Mutations in an antibody Fv directed at a DUF86 domain-containing protein

The site on this DUF86 domain-containing protein posed a mixed chemical problem. Its largely helical surface placed aliphatic and aromatic side chains between acidic and basic ones, so a binder had to cover nonpolar surface while accommodating the charges beside it.

Target sequence: MSREYNLYLRDILEAIGRINRYTRGMNYEEFLANDLVQGGVIRNLMVIGEAVKLIPEPLKCEHADISWRKIAGMRDILIHAYFGIHNEII

Starting Fv: VH: EVQLVQSGGGLVKPGGSLRLSCAASGITFSKSIMSWVRQAPGKGLEWVSVIFVGDYINYADSVKGRFTISRDNSKNTLYLQMNSLRAEDTAVYYCARIYFWFFQATYFDYWGQGTLVTVSS VL: DIQMTQSPSSLSASVGDRVTITCRASQSIGNDLNWYQQKPGKAPKLLIYAASNLQSGVPSRFSGSGSETEFTLTISSLHPDDFATYYCQQDDSLTSYTFGQGTKVEIK

Backbone model:
Amino acid sequence: MSREYNLYLRDILEAIGRINRYTRGMNYEEFLANDLVQGGVIRNLMVIGEAVKLIPEPLKCEHADISWRKIAGMRDILIHAYFGIHNEII
Amino acid sequence: EVQLVQSGGGLVKPGGSLRLSCAASGITFSKSIMSWVRQAPGKGLEWVSVIFVGDYINYADSVKGRFTISRDNSKNTLYLQMNSLRAEDTAVYYCARIYFWFFQATYFDYWGQGTLVTVSS
Amino acid sequence: DIQMTQSPSSLSASVGDRVTITCRASQSIGNDLNWYQQKPGKAPKLLIYAASNLQSGVPSRFSGSGSETEFTLTISSLHPDDFATYYCQQDDSLTSYTFGQGTKVEIK
Repeated sequence: MSREYNLYLRDILEAIGRINRYTRGMNYEEFLANDLVQGGVIRNLMVIGEAVKLIPEPLKCEHADISWRKIAGMRDILIHAYFGIHNEII
Repeated sequence: EVQLVQSGGGLVKPGGSLRLSCAASGITFSKSIMSWVRQAPGKGLEWVSVIFVGDYINYADSVKGRFTISRDNSKNTLYLQMNSLRAEDTAVYYCARIYFWFFQATYFDYWGQGTLVTVSS
Repeated sequence: DIQMTQSPSSLSASVGDRVTITCRASQSIGNDLNWYQQKPGKAPKLLIYAASNLQSGVPSRFSGSGSETEFTLTISSLHPDDFATYYCQQDDSLTSYTFGQGTKVEIK
């Protein structure tokens, strides 16, 4: 059970790491013009959005460098709002 | 070079209407998150409204139902339609772009020059 | 809503002084706090993002610290160009934003 919560946290941290890797060396205007990188970022944002609901508060406190409120709001609404993508069921 | 050039301010009576414009150049406007921020004379900054790429829009409670943010991507122009204006809406209005880097950083990175709106009888 | 409270509202200081401005959030916002400088008749300018990261082109005498509910902007040695009003702003809510009421730094 406690190992299960650590797996969800690991999924979130790995997805954040992928987003950082995909966007490395890219300025904001380059990102806005790159649909392929945006697609990779969207996929990882969806992974994060599914996992964050299951993270208990003590574990969130251990990772204060993560903006948990932004992550909670980033799920479906952010993908629609920020990328303009009308989602289908994954 | 990024420019946000504003127009449309002026003097209006309470209950009146006014439309502000903000013409953008040097950014990917259709993919940009845009916002209005106002500042009453001698007072602090107050966020007014935001418009995202995917038609998500939000307003400060103080302007909900009276103000409408919109954009025209073919003209690279942001608008604020202000209806039912009140004396407390008197302010310099800034358009701004939001730099949005997911969970890491979000801030207003480019600002227009500001447009004064005066609501007075 | 997340309310941001700055202190002090104003302060007087001399060139060379160390200046500290505090911003308090009504609830925890992690490090989702930005600092802006505004001079009369001008739009605000970003100084610090994510609580402690210095924006490109901003002098190293500016620094930010804090997390959760209490944040500090420090000017280690005040310059003539630093007399301005400073605002904190939370970006923890993705779709709404809140500024502090501002701190005016005046020449003594």

Residues were numbered sequentially along each chain, without an antibody numbering scheme. In the starting model, heavy-chain F100, W101, F102 and F103 of CDR-H3 lay against nonpolar target residues. Heavy-chain R97 formed a salt bridge with target E29, while light-chain aspartates paired with target R69 and K70. All structures, and all gains, losses and neutral effects, were computed estimates and were not measured.

Design 1. The predicted effect of heavy-chain I27L with light-chain D92G, judged against the starting Fv, was neutral. Heavy-chain residue 27 only grazed target E29 in either form. The glycine, in CDR-L3, gave up a salt bridge to target R69, although a new contact between light-chain I29 and that arginine may have compensated. Neither mutation was kept.

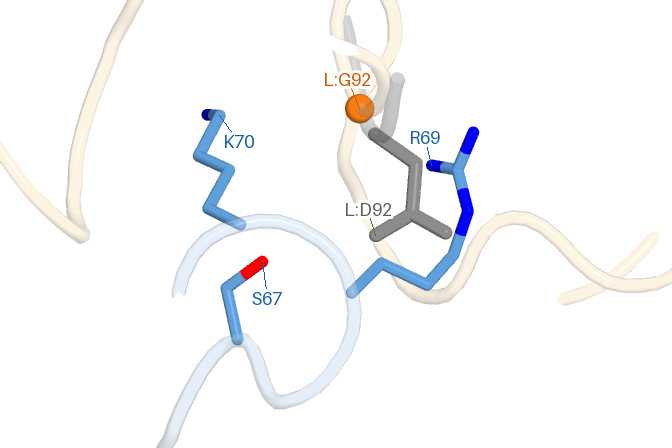
Light-chain D92G beside target S67, R69 and K70, with the old side chain gray, the new one orange and target residues blue. Only one of the repeated predictions is pictured each time, with dashes for its possible hydrogen bonds; only those that persist from model to model count as bonds in the text.

Design 2. Heavy-chain F103L with light-chain D92N appeared favorable to modelled binding, and became the working design. The phenylalanine had reached target I16, I19, L45 and I48; the smaller leucine lost these, retained I71 and M74, and added a contact and a backbone hydrogen bond with K70. The asparagine replaced the salt bridge to target R69 with a hydrogen bond, and its backbone bonded to that of target K70. The pose also shifted, and neither mutation could be credited alone.

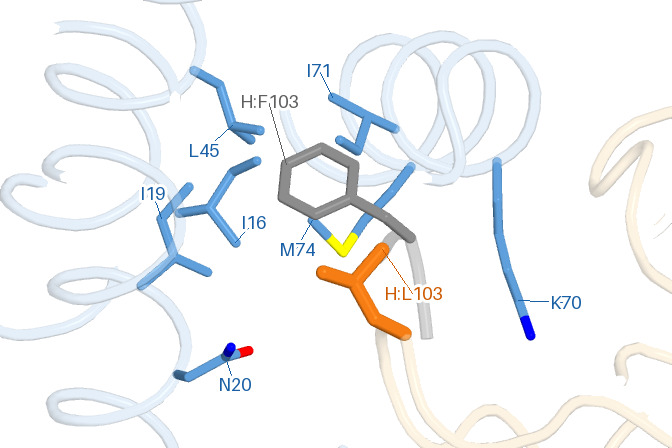
Heavy-chain F103L among target I16, I19, L45, K70, I71 and M74.

Design 3. For heavy-chain Y56H with F102V, the computed verdict was far worse. In CDR-H2, Y56 had rested against target D76 and H80, while heavy-chain F102 had contacted target T23, N27, F31, M74 and L78. Valine was probably too short to fill that largely nonpolar space, but the complex could not be placed reliably, so the new contacts were unknown. Both mutations were discarded.

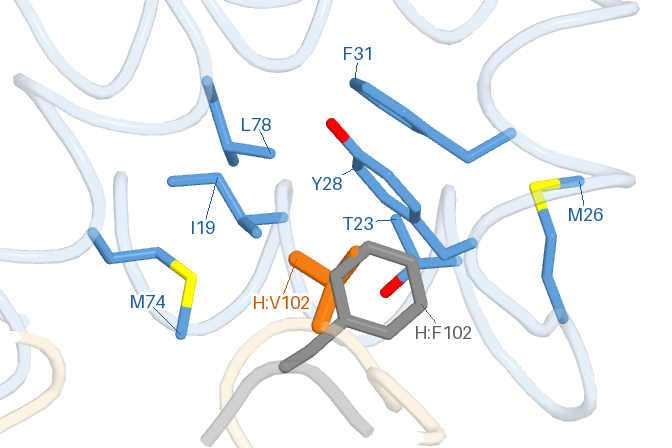
Heavy-chain F102V with target T23, Y28, F31, M74 and L78.

Design 4. With heavy-chain Y56W and L103E, predicted binding fell sharply. The tryptophan held target H80 but lost D76, the glutamate retained only target I71, and the pose moved. Desolvating a carboxylate in a nonpolar region was a plausible cost, though it could not be separated from the effect of the bulkier ring. The working design stood.

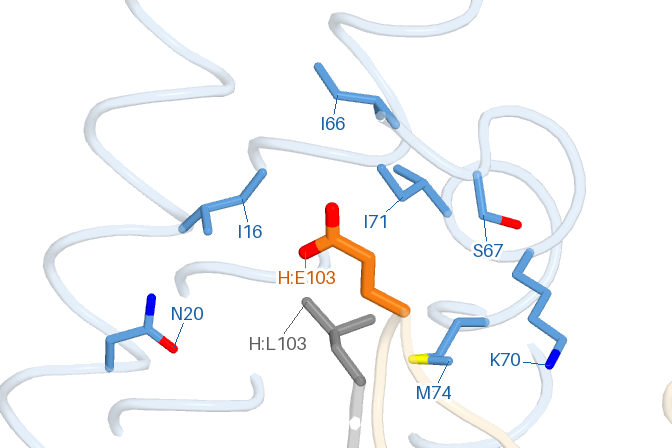
Heavy-chain L103E near target I16, K70, I71 and M74.

Design 5. Introducing heavy-chain T28A with light-chain L94F was predicted to lower binding greatly. Alanine removed a hydrogen bond from CDR-H1 to target E29. The phenylalanine met the same target residues as the leucine had (K70, G73, M74 and I77), but heavy-chain V53, F100 and L103 each lost contact elsewhere. A rigid ring may have fitted poorly against the helix, or the hydrogen bond may have mattered. The pair was dropped.

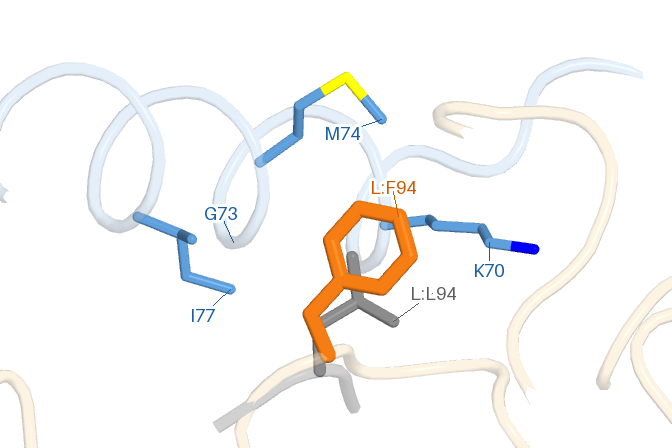
Light-chain L94F against target K70, G73, M74 and I77.

Design 6. The estimate for light-chain D32E put its effect on binding as unfavorable. This CDR-L1 residue kept its salt bridge to target K70 and gained a hydrogen bond to target S67, while heavy-chain F100 lost target I77. The contacts did not clearly explain the decline, and the aspartate was retained.

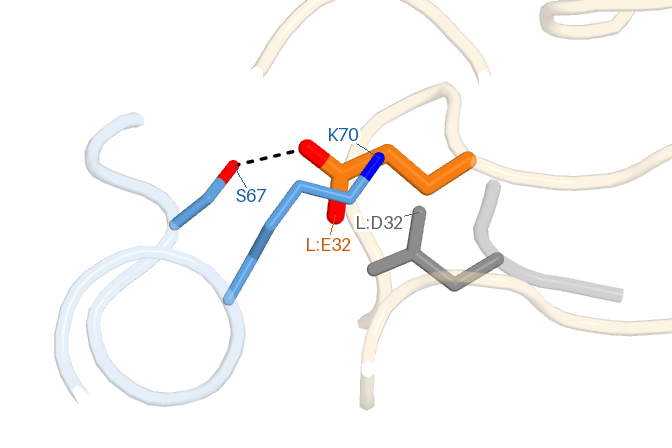
Light-chain D32E beside target S67 and K70.

Design 7. The computed effect of heavy-chain F52M with V53H, relative to the working design, was a reduction in binding. Methionine preserved the contact with target I77, and histidine exchanged target A81 for Y28 while keeping L32 and I85. Nearby, heavy-chain Y56 came away from target D76 and H80, which suggested that CDR-H2 sat less well with these side chains. Neither was carried forward.

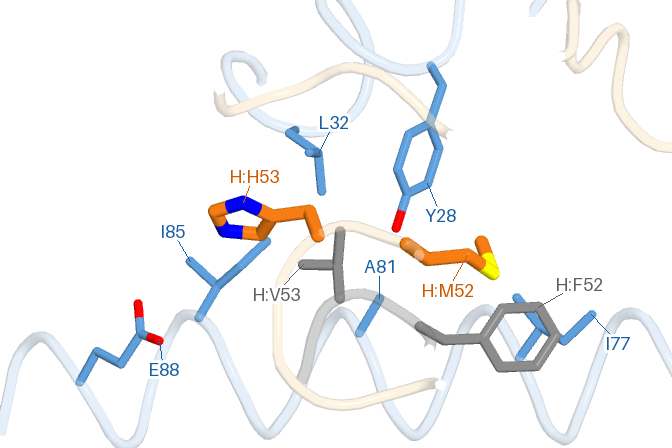
Heavy-chain V53H and F52M with target Y28, L32, I77, A81 and I85.

Design 8. Heavy-chain F102Y, placed in the working design, seemed unfavorable to predicted binding and was not kept. The tyrosine formed hydrogen bonds to the backbone of target loop residues M26 and N27, but no longer contacted target M74 or L78. Satisfying the hydroxyl apparently drew the ring away from nonpolar partners that were worth more than the new bonds.

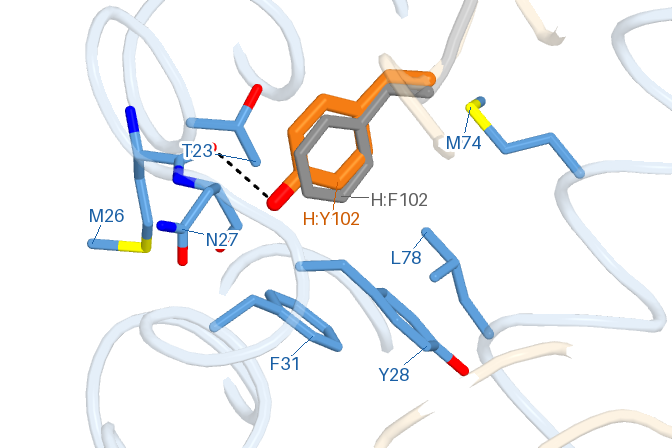
Heavy-chain F102Y among target T23, M26, N27, F31, M74 and L78.

Design 9. For heavy-chain F52Y with W101L, the prediction was better binding, and both entered the working design. The tyrosine stayed against target I77, and the leucine, like the tryptophan before it, only skimmed the target loop at M26. Heavy-chain Y56 gained target I77 and heavy-chain F102 gained target Y28, although heavy-chain L103 lost its backbone hydrogen bond. The benefit may have come through better seating of neighboring rings, with the share of each mutation unresolved.

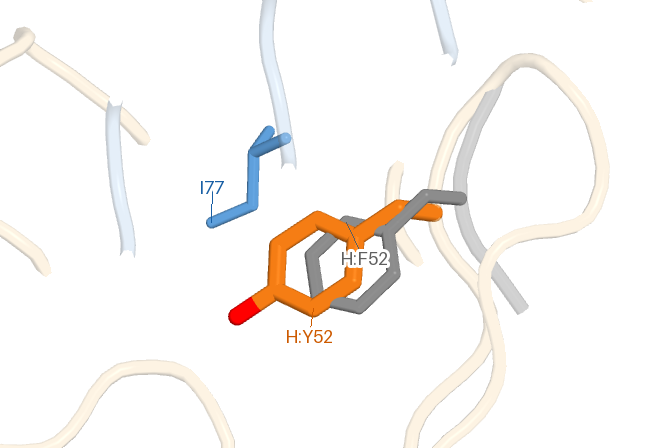
Heavy-chain F52Y beside target I77.

Design 10. With heavy-chain F102M, modelled binding went down. Methionine retained target T23, F31 and L78 but lost Y28 and M74, and heavy-chain L103 withdrew from target K70 and I71. Hydrophobicity alone seemed insufficient here, perhaps because a flexible chain could not cover the surface as a flat ring did. The phenylalanine stayed.

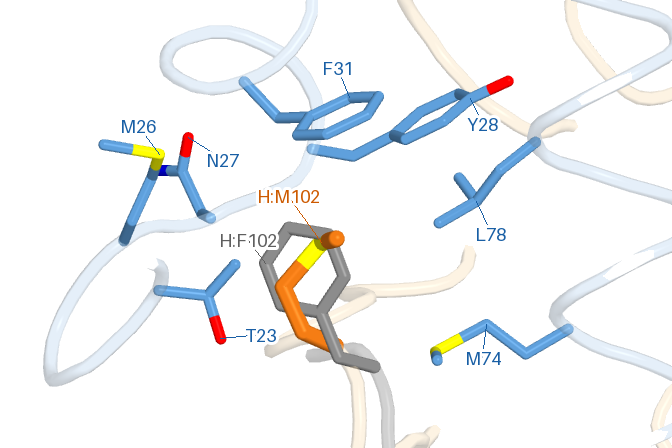
Heavy-chain F102M among target T23, Y28, F31, M74 and L78.

Design 11. Introducing light-chain D91G was predicted to leave binding essentially intact. A salt bridge from CDR-L3 to target K70 disappeared, but heavy-chain T106 and the backbone of heavy-chain F102 formed hydrogen bonds to that lysine. These, with the remaining salt bridge from light-chain D32, may have offset the loss. The mutation was not adopted.

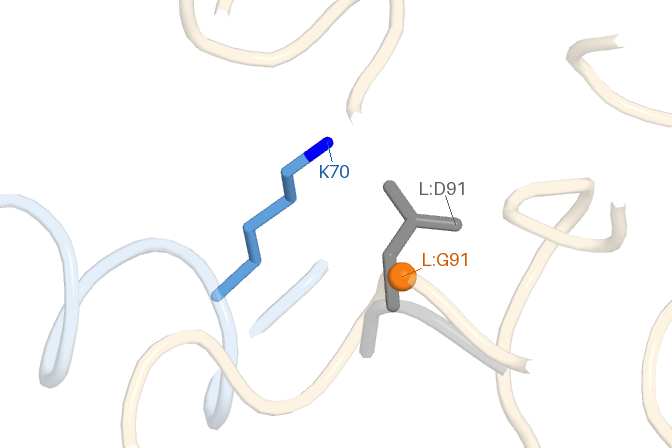
Light-chain D91G beside target K70.

Design 12. The calculation for heavy-chain Y52L showed little effect on binding. Leucine contacted target I77 as the tyrosine had, suggesting that this contact did not require a ring. Heavy-chain Y56 lost target D76 and I77, whereas heavy-chain L103 recovered its backbone hydrogen bond to target K70. The tyrosine remained.

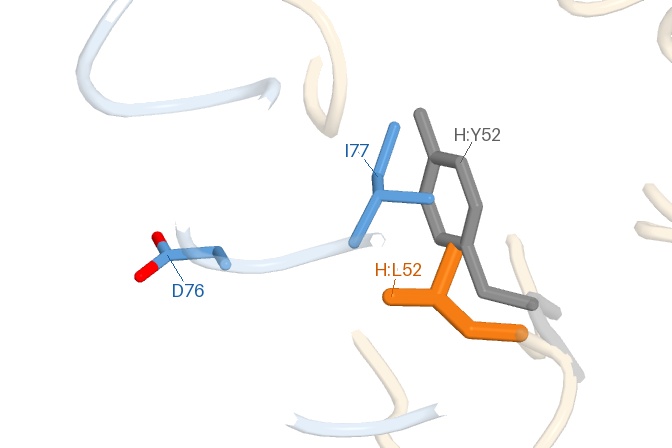
Heavy-chain Y52L near target D76 and I77.

Design 13. The predicted effect of heavy-chain Y52E with F100N, judged against the working design, was a large reduction in binding. Both original rings had touched target I77, and F100 had also covered target Y28, M74 and L78. No dependable arrangement of the complex emerged. Charged and polar replacements presumably suited this nonpolar surface poorly, though their separate costs were unknown, and both were rejected.

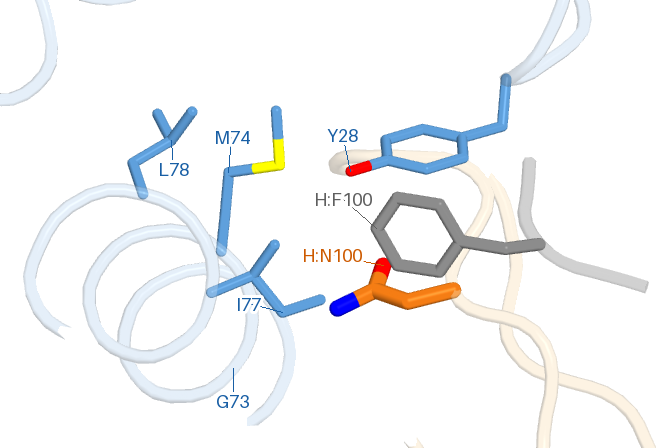
Heavy-chain F100N with target Y28, M74, I77 and L78.

Design 14. Heavy-chain L103F with light-chain N92D appeared inconsequential for computed binding and was not retained. The phenylalanine reached target I16 and I19 again but left K70. The aspartate restored the salt bridge to target R69 and bonded to S67, losing the backbone bond to K70. Because this reversed design 2 without an evident penalty, the earlier advantage probably depended on the surrounding sequence or pose.

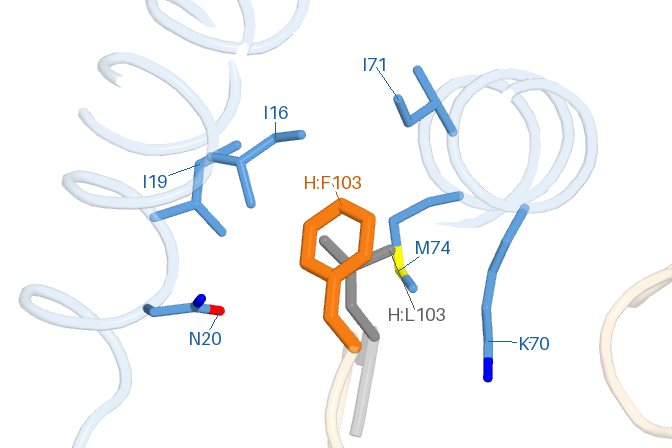
Heavy-chain L103F among target I16, I19, K70, I71 and M74.

Design 15. For light-chain S28L with L94I, the modelled verdict was no appreciable difference. The new CDR-L1 leucine made fuller contact with target A64, which the serine had only brushed. The isoleucine preserved the contacts with target K70, G73, M74 and I77, consistent with tolerance for an aliphatic residue of the same size. The working design was unchanged.

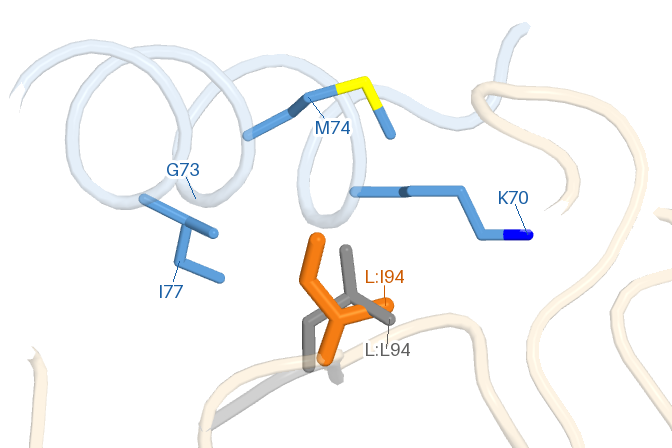
Light-chain L94I against target K70, G73, M74 and I77.

Design 16. With heavy-chain K31Y, predicted binding rose, and the mutation joined the working design. The CDR-H1 lysine had lain against target E29 and L32 without forming a salt bridge. Tyrosine kept both contacts and extended to target I85. Its broader nonpolar face apparently outweighed losses elsewhere, including the contact between light-chain L94 and target M74.

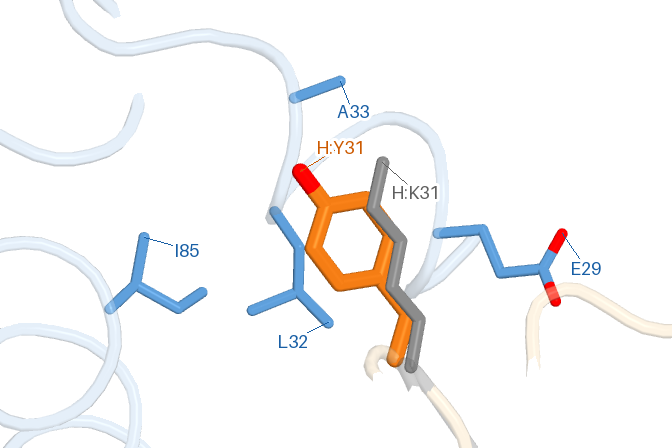
Heavy-chain K31Y near target E29, L32, A33 and I85.

Design 17. Introducing light-chain L94G was predicted to lower binding severely. The leucine had covered target K70, G73 and I77, all of which the glycine scarcely reached. Target G73 offered no side chain of its own, so removing the leucine probably left a hollow on the helix unfilled. The mutation was discarded.

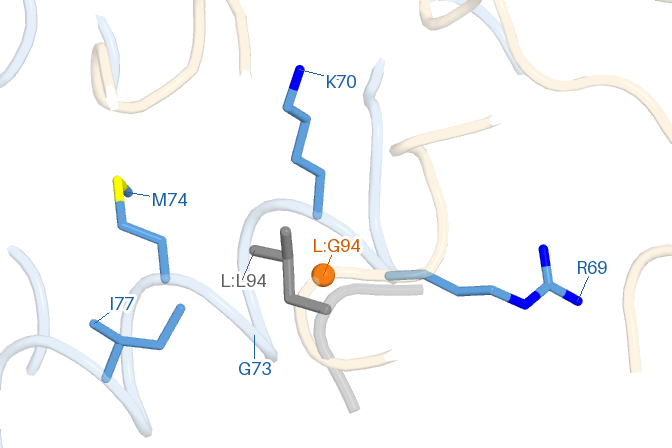
Light-chain L94G with target R69, K70, G73, M74 and I77.

The best design overall was design 16, which carried heavy-chain K31Y, F52Y, W101L and F103L and light-chain D92N. It was predicted to bind far better than the starting Fv, and its interface was modelled with confidence.

Final Fv: VH: EVQLVQSGGGLVKPGGSLRLSCAASGITFSYSIMSWVRQAPGKGLEWVSVIYVGDYINYADSVKGRFTISRDNSKNTLYLQMNSLRAEDTAVYYCARIYFLFLQATYFDYWGQGTLVTVSS VL: DIQMTQSPSSLSASVGDRVTITCRASQSIGNDLNWYQQKPGKAPKLLIYAASNLQSGVPSRFSGSGSETEFTLTISSLHPDDFATYYCQQDNSLTSYTFGQGTKVEIK

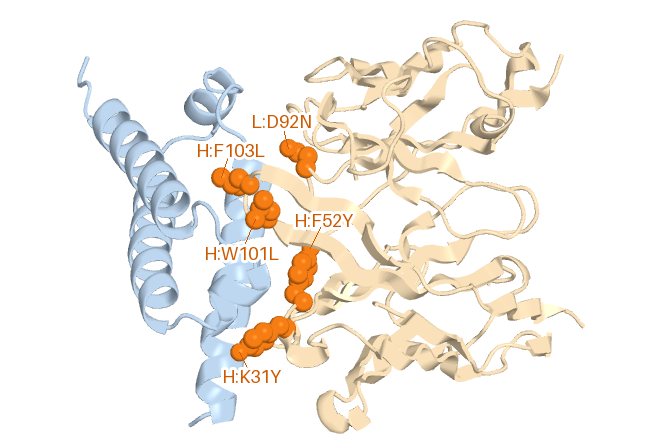
The whole final complex, with the target pale blue, the binder pale orange and side chains that differ from the start as orange spheres.

Taken together, the predictions favored a nonpolar CDR-H3 at the center of the interface. Heavy-chain F100 covered target Y28, I77 and L78, and heavy-chain F102 met target T23, Y28, F31 and L78, where phenylalanine outperformed both tyrosine and methionine. Leucine or phenylalanine served at heavy-chain 103, against target I71 and M74. Around this center, the models favored tyrosine at heavy-chain 31 for target L32 and I85, tyrosine or leucine at heavy-chain 52 for target I77, and leucine or isoleucine at light-chain 94 over target G73.

At the charged margins, the favored design paired heavy-chain R97 with target E29 and light-chain D32 with target K70, aspartate being preferred to glutamate, while the charges at light-chain 91 and 92 appeared dispensable. The predictions argued against glycine at light-chain 94 and against trading nonpolar contact for extra hydrogen bonds. Less certainly, because these mutations came in pairs, they also disfavored phenylalanine at light-chain 94, a small residue at heavy-chain 102, and charged or strongly polar residues at heavy-chain 52, 100 and 103.